# Mutating a minibinder against mimecan

The binder covers a surface of mimecan built from short, side-by-side strands and their adjoining loops, with a small cysteine-containing helix at one edge. Aromatic and aliphatic side chains sit there among acidic and basic ones. The binder, a helical protein of 90 residues, meets this surface with its second and third helices. All structures and binding effects described here are computed, and none has been tested by experiment.

Target sequence: MPTCRRCVCLSGSVYCEEVTPEMSSVPALPKETAYLYARFNRIRRIRHQDFVDMAALKRIDLTGNLISEIEDGAFAKLPRLEELNLSENRLSRVPALPGRLLAFNGNSNQLRSQGKLTRLAYLYLGNNELTAVPQLPESLHVVHLHPGSGV

Starting binder sequence: MSEMIRQIEEMSGQLDEVLAEFLEVRRQHRAGEIGEKEAKRLKRKAGRKYFKVARKFQNFLEDEQPPPELDENVDALMDKAHKYAYIISN

Folding the sequences together gives this model.
């Protein structure tokens, strides 16, 4: 698996944190991957094919990349995805989220609205550019919307 | 066999050391002893140390191919590695 030469692959986990040479796109993942940690790279765009057929993914952490564009449906059909962390990127909108997602972290982006939210338990949208108090799903246990404030 | 157990225990201890380093940085930041920029730098440094140990574990599995008699030892280290990755990533 070429990805496991640049990244560390251990029993369904792939760790591509701050890799060299620079990672500018999501790497090919083993089909059984459950956990992807690809923080602090230079990924700019998420394409729909990046996660095609990744039926085992439960957690994706892309914190601290340069992501400004997510192709429609890139995350929405991931059947087991529970946590998606896109904090510290360049997003202007929340992507379409899969229905079973429990936690979405969009902190420190350029989001102007919460978008269409699924039934999440945890939502982090702090340090963004939200223009209105959003209507939030009743399922939420934790909500962070603005810099320096709690719920 | 005893050498493989020693290697597993060494990697387990190294993961413990990395987590302790990470948590101390978190404590210092929450206590106001270091600023956010320094905390971020030190947390990323701890993360790189984690990767070094995780790479060592990957190489151990590929090179040594531990026998089934060590499944409990390997599984315990795997569970620790996954748990600590989660903590360090959040």
């Amino acid at each position: 698996m070429p990805t496991c030469r640049r990244c560390v692959c251990l029993s369904g986990s792939v760790y591509c944190e701050e890799v060299t040479p620079e990672m500018s796109s999501v790497p090919a993942l083993p089909k059984e991957t459950a956990y992807l940690y690809a923080r602090f790279n230079r990924i700019r765009r998420i394409r729909h094919q990046d996660f095609v057929d990744m039926a085992a993914l439960k957690r994706i952490d892309l914190t601290g990349n340069l992501i400004s564009e997510i192709e429609d449906g890139a995350f929405a059909k991931l059947p087991r995805l529970e946590e998606l962390n896109l904090s510290e990127n360049r997003l202007s909108r929340v992507p379409a989220l899969p229905g079973r997602l429990l936690a979405f972290n969009g902190n420190s982006n350029q989001l102007r609205s919460q978008g269409k939210l699924t039934r999440l338990a945890y939502l982090y949208l702090g340090n963004n550019e939200l223009t209105a108090v959003p209507q939030l799903p009743e399922s939420l246990h934790v909500v962070h919307l603005h810099p320096g404030s709690g719920v | 066999m005893s050498e493989m157990i020693r290697q597993i225990e060494e990697m387990s201890g190294q993961l413990d050391e990395v987590l302790a380093e990470f948590l101390e940085v978190r404590r210092q930041h929450r206590a106001g002893e270091i600023g956010e920029k320094e905390a971020k730098r030190l947390k990323r440094k701890a993360g790189r140390k984690y990767f070094k140990v995780a790479r060592k574990f990957q190489n151990f599995l590929e090179d040594e191919q531990p026998p089934p008699e060590l499944d409990e030892n390997v599984d315990a280290l795997m569970d620790k590695a996954h748990k600590y990755a989660y903590i360090i990533s959040n």

Each candidate carries mutations in the binder and is compared with the parent sequence, the best design up to that point.

1. As far as binding the target goes, Arg44Met/Ala85Thr is predicted to be detrimental. In helix 2, Arg44 forms a salt bridge with target Glu18 and rests against target Phe40; methionine keeps only the Phe40 contact. In helix 3, Thr85 lies against target Tyr15 and Tyr37 as alanine does and adds a hydrogen bond to Tyr15, while binder Asn90 gains one to target Arg59. The lost charge pair may outweigh these additions, though the two mutations cannot be judged separately.

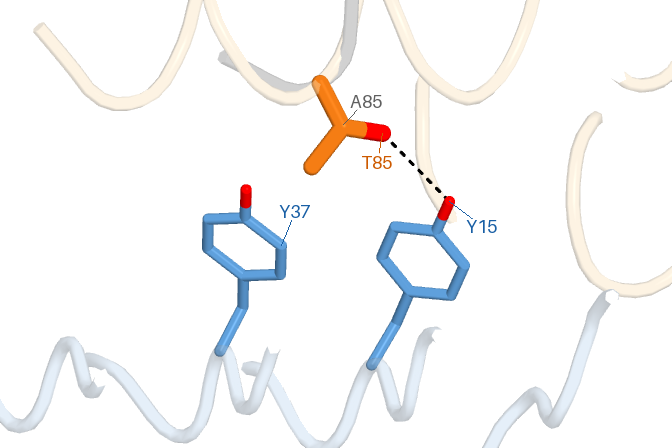
Ala85Thr beside target Tyr15 and Tyr37, with the old side chain in gray, the new one in orange and target residues in blue. Only one of the repeated predictions is pictured each time, with dashes for its possible hydrogen bonds; only those that persist from model to model count as bonds in the text.

2. The Arg44Ala/Phe51Trp variant, set against the parent sequence, is a weaker predicted binder. The model cannot place it reliably, so its contacts are unknown. Alanine cannot make the salt bridge of Arg44, and tryptophan may be too bulky where Phe51 fits against target Tyr15 and Glu17, but both explanations are conjecture.

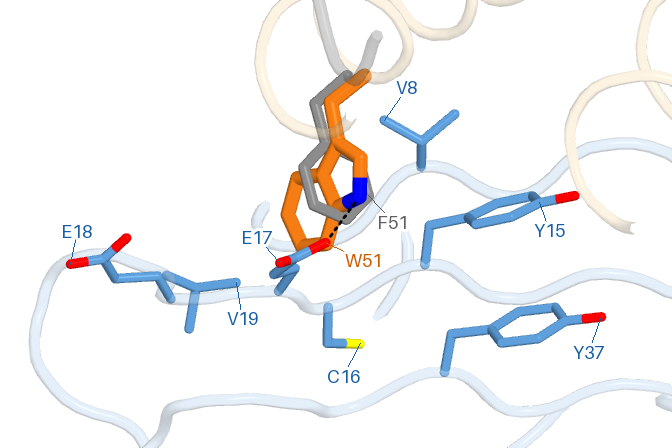
Phe51Trp with target Val8, Tyr15, Glu17 and neighboring residues.

3. The predicted binding outcome for Arg48Met/Ser89Gly is a wash. Met48 still touches target Glu18 but gives up arginine's salt bridge to it. Gly89 loses serine's packing against target Tyr37, and binder Asn90 picks up a hydrogen bond to target Arg59. The Arg48 bridge may be dispensable here, perhaps because Arg44 pairs with the same glutamate. The starting design remains the parent sequence.

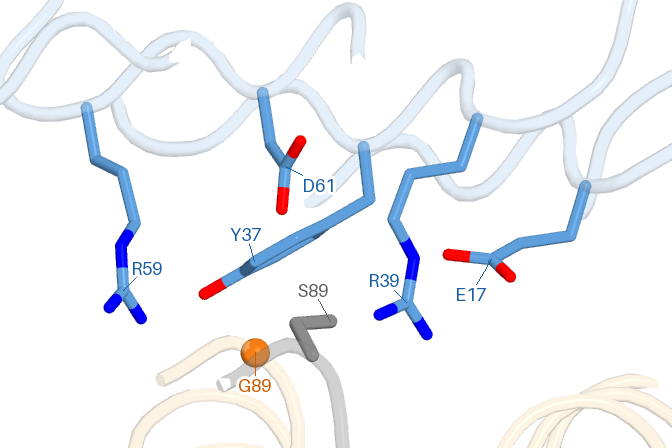
Ser89Gly near target Tyr37, Arg39, Arg59 and Asp61.

4. The Gln58Val/Ile88Met mutations are expected to spare affinity for the target. Gln58, in helix 2, touches target Val8 and hydrogen-bonds to the backbone of target Cys9; valine trades these for a nonpolar contact with target Leu10. Position 88 only grazes target Arg39 with either side chain. Small shifts elsewhere, including new contacts from binder His82 to target Leu10 and Ser11, may even out the exchange. Neither mutation is kept.

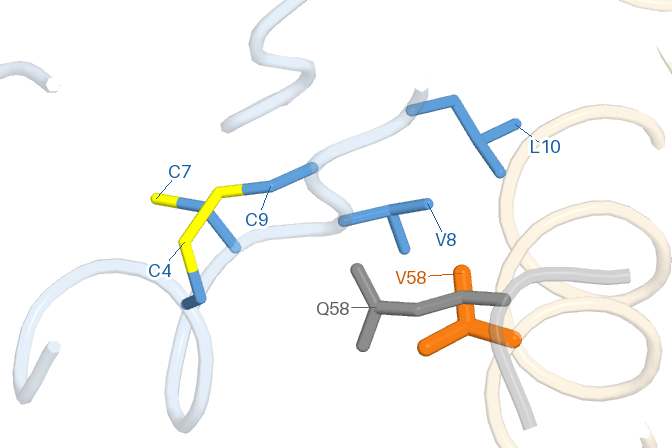
Gln58Val beside target Val8, Cys9 and Leu10.

5. For binding the target, His82Gln/Ile88Leu is predicted to be highly beneficial. In helix 3, His82 hydrogen-bonds to target Ser13, whereas Gln82 reaches the backbone of target Ser11. Leu88 stays at the fringe, near target Arg39. Elsewhere, binder Ala54 settles against target Val8, binder Tyr86 meets target Glu83, and binder Ser89 hydrogen-bonds to target Arg59. The flexible amide may let both helices seat more closely, although leucine could also contribute. This candidate becomes the parent sequence.

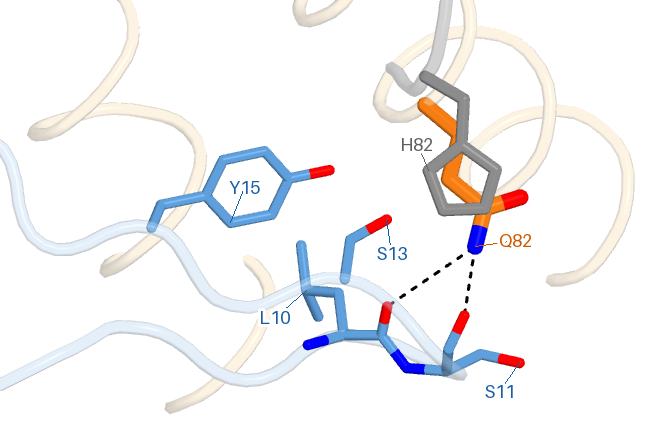
His82Gln with target Leu10, Ser11, Ser13 and Tyr15.

6. Compared with the new parent sequence, Tyr50Glu/Ala85Arg is modeled as an equivalent binder. Glutamate abandons the packing and hydrogen bond that binder Tyr50 offers target Tyr15. Arg85 keeps alanine's contacts with target Tyr15 and Tyr37 and forms a salt bridge with target Glu17, but it also approaches the like charge of target Arg39. Gains and losses plausibly cancel, and the parent sequence is unchanged.

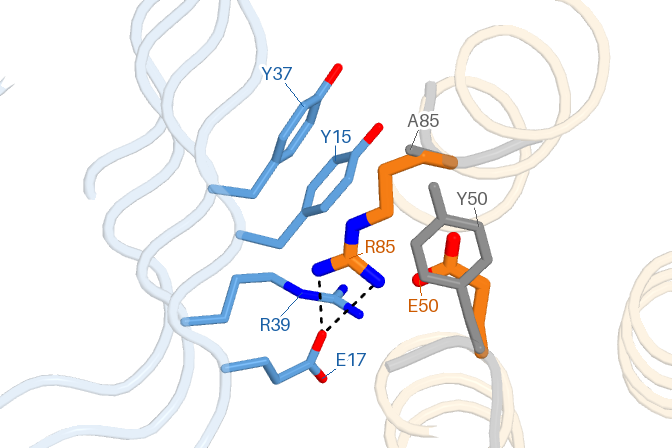
Ala85Arg and Tyr50Glu among target Tyr15, Glu17, Tyr37 and Arg39.

7. The computed binding outcome for Arg44Thr/Tyr50Asp is a large loss. Thr44 touches target Phe40 but has no charge to pair with target Glu18, and Asp50 no longer engages target Tyr15. Binder Ala54 also leaves target Val8, and binder Arg55 loses its hydrogen bond to target Cys4. Unlike candidate 6, this one gains no salt bridge in return, which may explain the heavier cost.

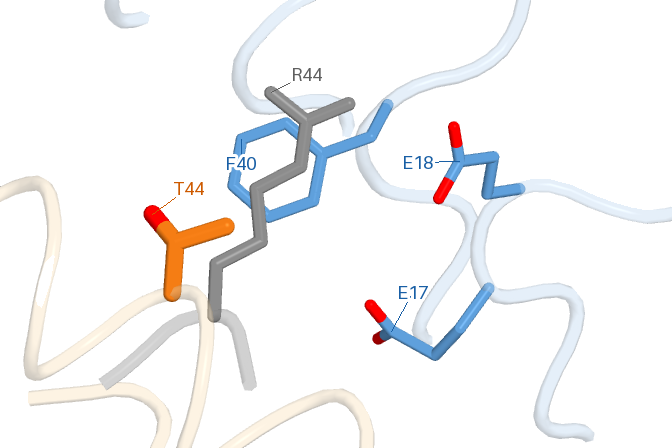
Arg44Thr facing target Glu17, Glu18 and Phe40.

8. The Gln82Phe/Leu88Ile mutations are predicted to compromise affinity severely. Phe82 leans on target Tyr35 but cannot make glutamine's hydrogen bond to the backbone of target Ser11. Ile88, like leucine, merely skirts target Arg39. Binder Phe51, Ala85 and Tyr86 lose contact with target Val8, Tyr37 and Glu83, respectively, suggesting that the bulky ring disturbs the wider fit. Because both mutations of candidate 5 are replaced at once, their individual roles stay unresolved.

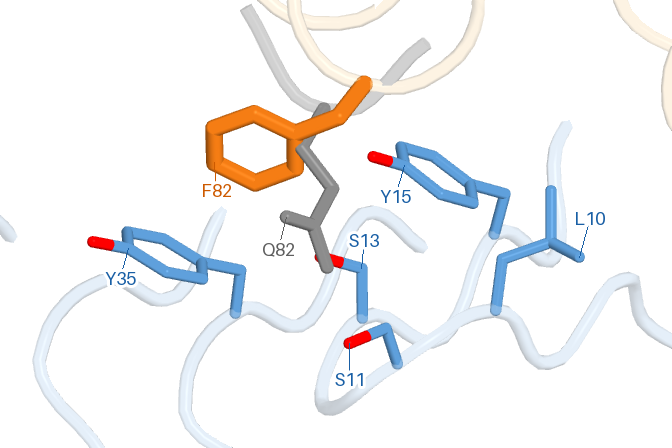
Gln82Phe near target Ser11, Ser13, Tyr15 and Tyr35.

9. In terms of predicted binding, Arg55Lys/Leu88Met is neutral. Arg55, in helix 2, hydrogen-bonds to the target backbone from Cys4 through Cys7 and lies against target Val8. Lysine retains the Arg5 bond and the Val8 contact, while Met88 remains peripheral. A flexible, positive side chain may be enough at this end of the small helix, even without the full network. The parent sequence stands.

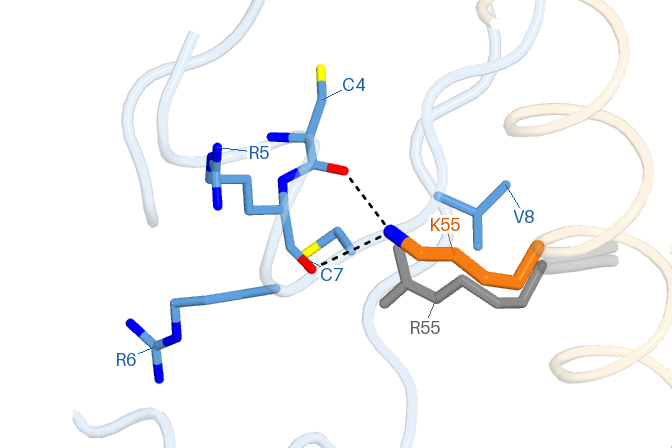
Arg55Lys alongside target Cys4, Arg5, Arg6, Cys7 and Val8.

10. The Ala85Ser/Ser89Glu variant is expected to bind much more weakly than the parent sequence. Ser85 gains a hydrogen bond to target Tyr15 but loses contact with target Tyr37. Glu89 exchanges serine's hydrogen bond to target Arg59 for a salt bridge with target Arg39, and brings its negative charge close to target Asp61. Repulsion and poorer packing may both matter. As in candidate 1, a hydroxyl at position 85 finds a partner without improving the design.

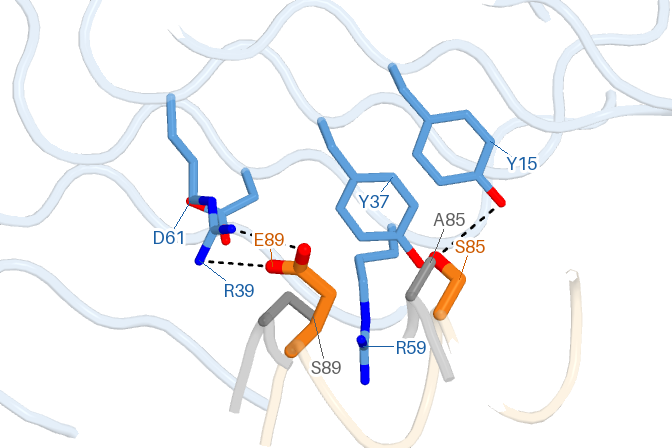
Ser89Glu and Ala85Ser with target Tyr15, Tyr37, Arg39, Arg59 and Asp61.

11. For Ala85Leu/Tyr86Trp, the modeled binding outcome is a loss. Leu85 touches the same target tyrosines as alanine. Tyr86 lies against target Arg59 and Glu83 and hydrogen-bonds to the glutamate, whereas tryptophan only brushes them. Binder Ser89 also loses its bond to target Arg59. The larger ring seems a poor substitute for tyrosine, though crowding by leucine cannot be excluded.

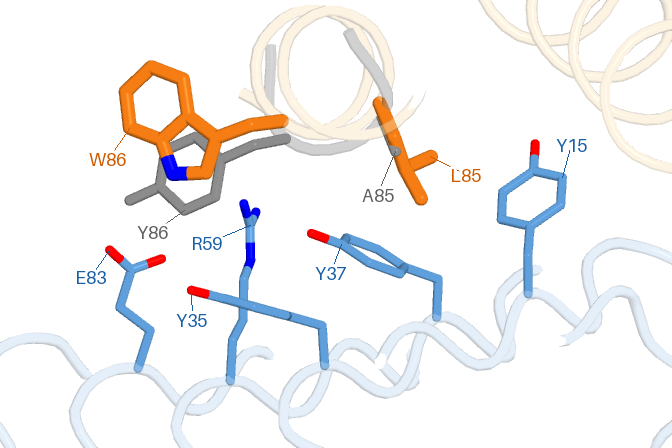
Tyr86Trp and Ala85Leu against target Tyr15, Tyr37, Arg59 and Glu83.

12. The Arg55Tyr/Leu61Phe mutations sharply compromise predicted affinity. Tyr55 keeps only the backbone bond to target Arg5 and the contact with target Val8. Phe61 loses leucine's faint contact with target Leu10, and binder Tyr86 no longer packs against target Glu83. Lysine makes the same contacts at position 55 in candidate 9 without a penalty, so those contacts alone do not explain this result. Lost charge or added aromatic bulk may be responsible.

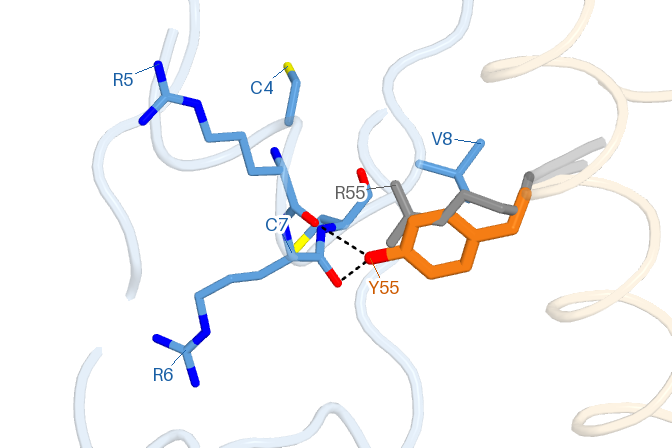
Arg55Tyr beside the target stretch from Cys4 to Val8.

13. As far as binding the target goes, Met4Gln/Tyr50His is predicted to be beneficial. Position 4, in helix 1, makes no lasting target contact before or after. His50 still lies against target Tyr15, without tyrosine's hydrogen bond. Binder Phe51 gains contacts with target Glu17 and Val19, and the backbone of binder Gln82 bonds to target Tyr15, although some contacts disappear, including the salt bridge from binder Lys40 to target Glu88. The smaller ring may let its neighbors settle in, but an indirect effect of Gln4 is possible. Both mutations enter the parent sequence.

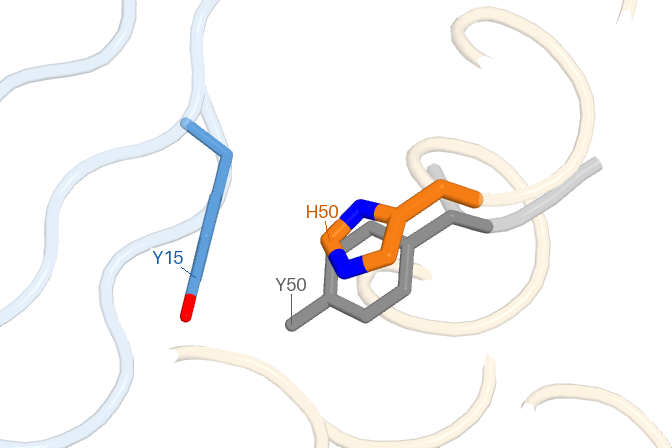
Tyr50His next to target Tyr15.

14. Set against this parent sequence, Arg44Gln/Ala85Lys is an equivalent binder in the model. Gln44 keeps the contact with target Phe40 and loses the bridge to target Glu18. Lys85 behaves like arginine in candidate 6, lying across the target tyrosines and pairing with target Glu17 while nearing target Arg39. The bridge from binder Lys40 to target Glu88 also returns. These charge pairs may compensate for the missing one, and the candidate is not carried forward.

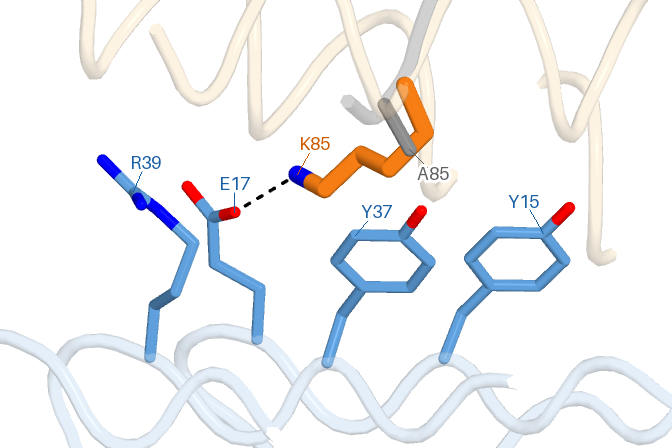
Ala85Lys among target Tyr15, Glu17, Tyr37 and Arg39.

15. The predicted binding outcome for Arg44Pro/Tyr86Leu, relative to the parent sequence, is a loss. Pro44 touches target Phe40 but not Glu18, and proline tends to strain a helix. Leu86 stays against target Arg59 but gives up both packing and hydrogen bonding with target Glu83. Binder Gln82 also loses a hydrogen bond to target Arg59. Either mutation could account for the decline.

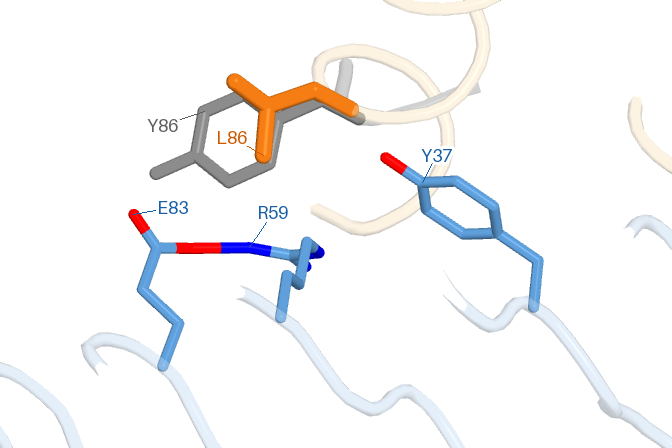
Tyr86Leu with target Tyr37, Arg59 and Glu83.

The best design overall is candidate 13, which carries Met4Gln/Tyr50His/His82Gln/Ile88Leu. It is predicted to bind far better than the starting design, and its interface is modeled with confidence.

Final binder sequence: MSEQIRQIEEMSGQLDEVLAEFLEVRRQHRAGEIGEKEAKRLKRKAGRKHFKVARKFQNFLEDEQPPPELDENVDALMDKAQKYAYILSN

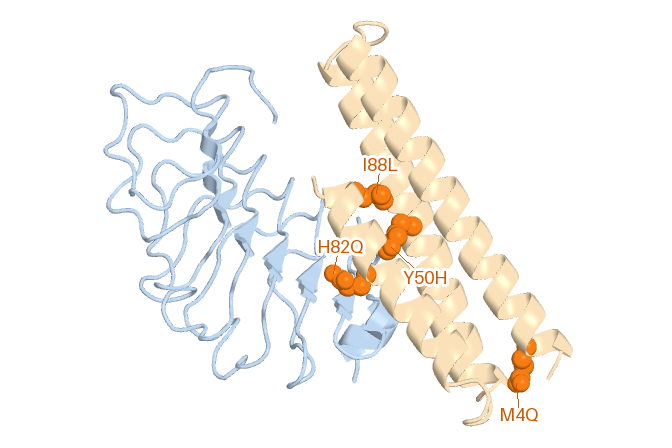
The final complex, with the target in pale blue, the binder in pale orange and the side chains that differ from the start as orange spheres.

Since the mutations come in pairs, what this target wants at any one position is an inference. Along binder helix 2, the predictions favor arginine at 44 to pair with target Glu18; replacing it breaks even only when other salt bridges appear. They favor a compact ring at 50, histidine, against target Tyr15, with Phe51 and Ala54 covering the strand surface around target Tyr15 and Val8. Position 55 suits arginine or lysine facing the target backbone around Arg5. Binder positions 48 and 58 appear more tolerant.

Along helix 3, the predictions favor glutamine at 82, which in the final model hydrogen-bonds to target Tyr37 and Arg59, and tyrosine at 86 to reach target Glu83. Alanine suffices at 85 against target Tyr15 and Tyr37, with long basic side chains tolerated. Leucine is retained at the peripheral position 88, and a small residue such as serine fits at 89. The modeled results argue against bulky aromatic replacements at binder positions 51, 55, 82 and 86, an acid at 89 beside target Asp61, and giving up the contacts with target Tyr15 or Glu18 for nothing in return. A new hydrogen bond or salt bridge does not by itself improve predicted binding, and the favored designs are those in which neighboring residues also fit the target more closely.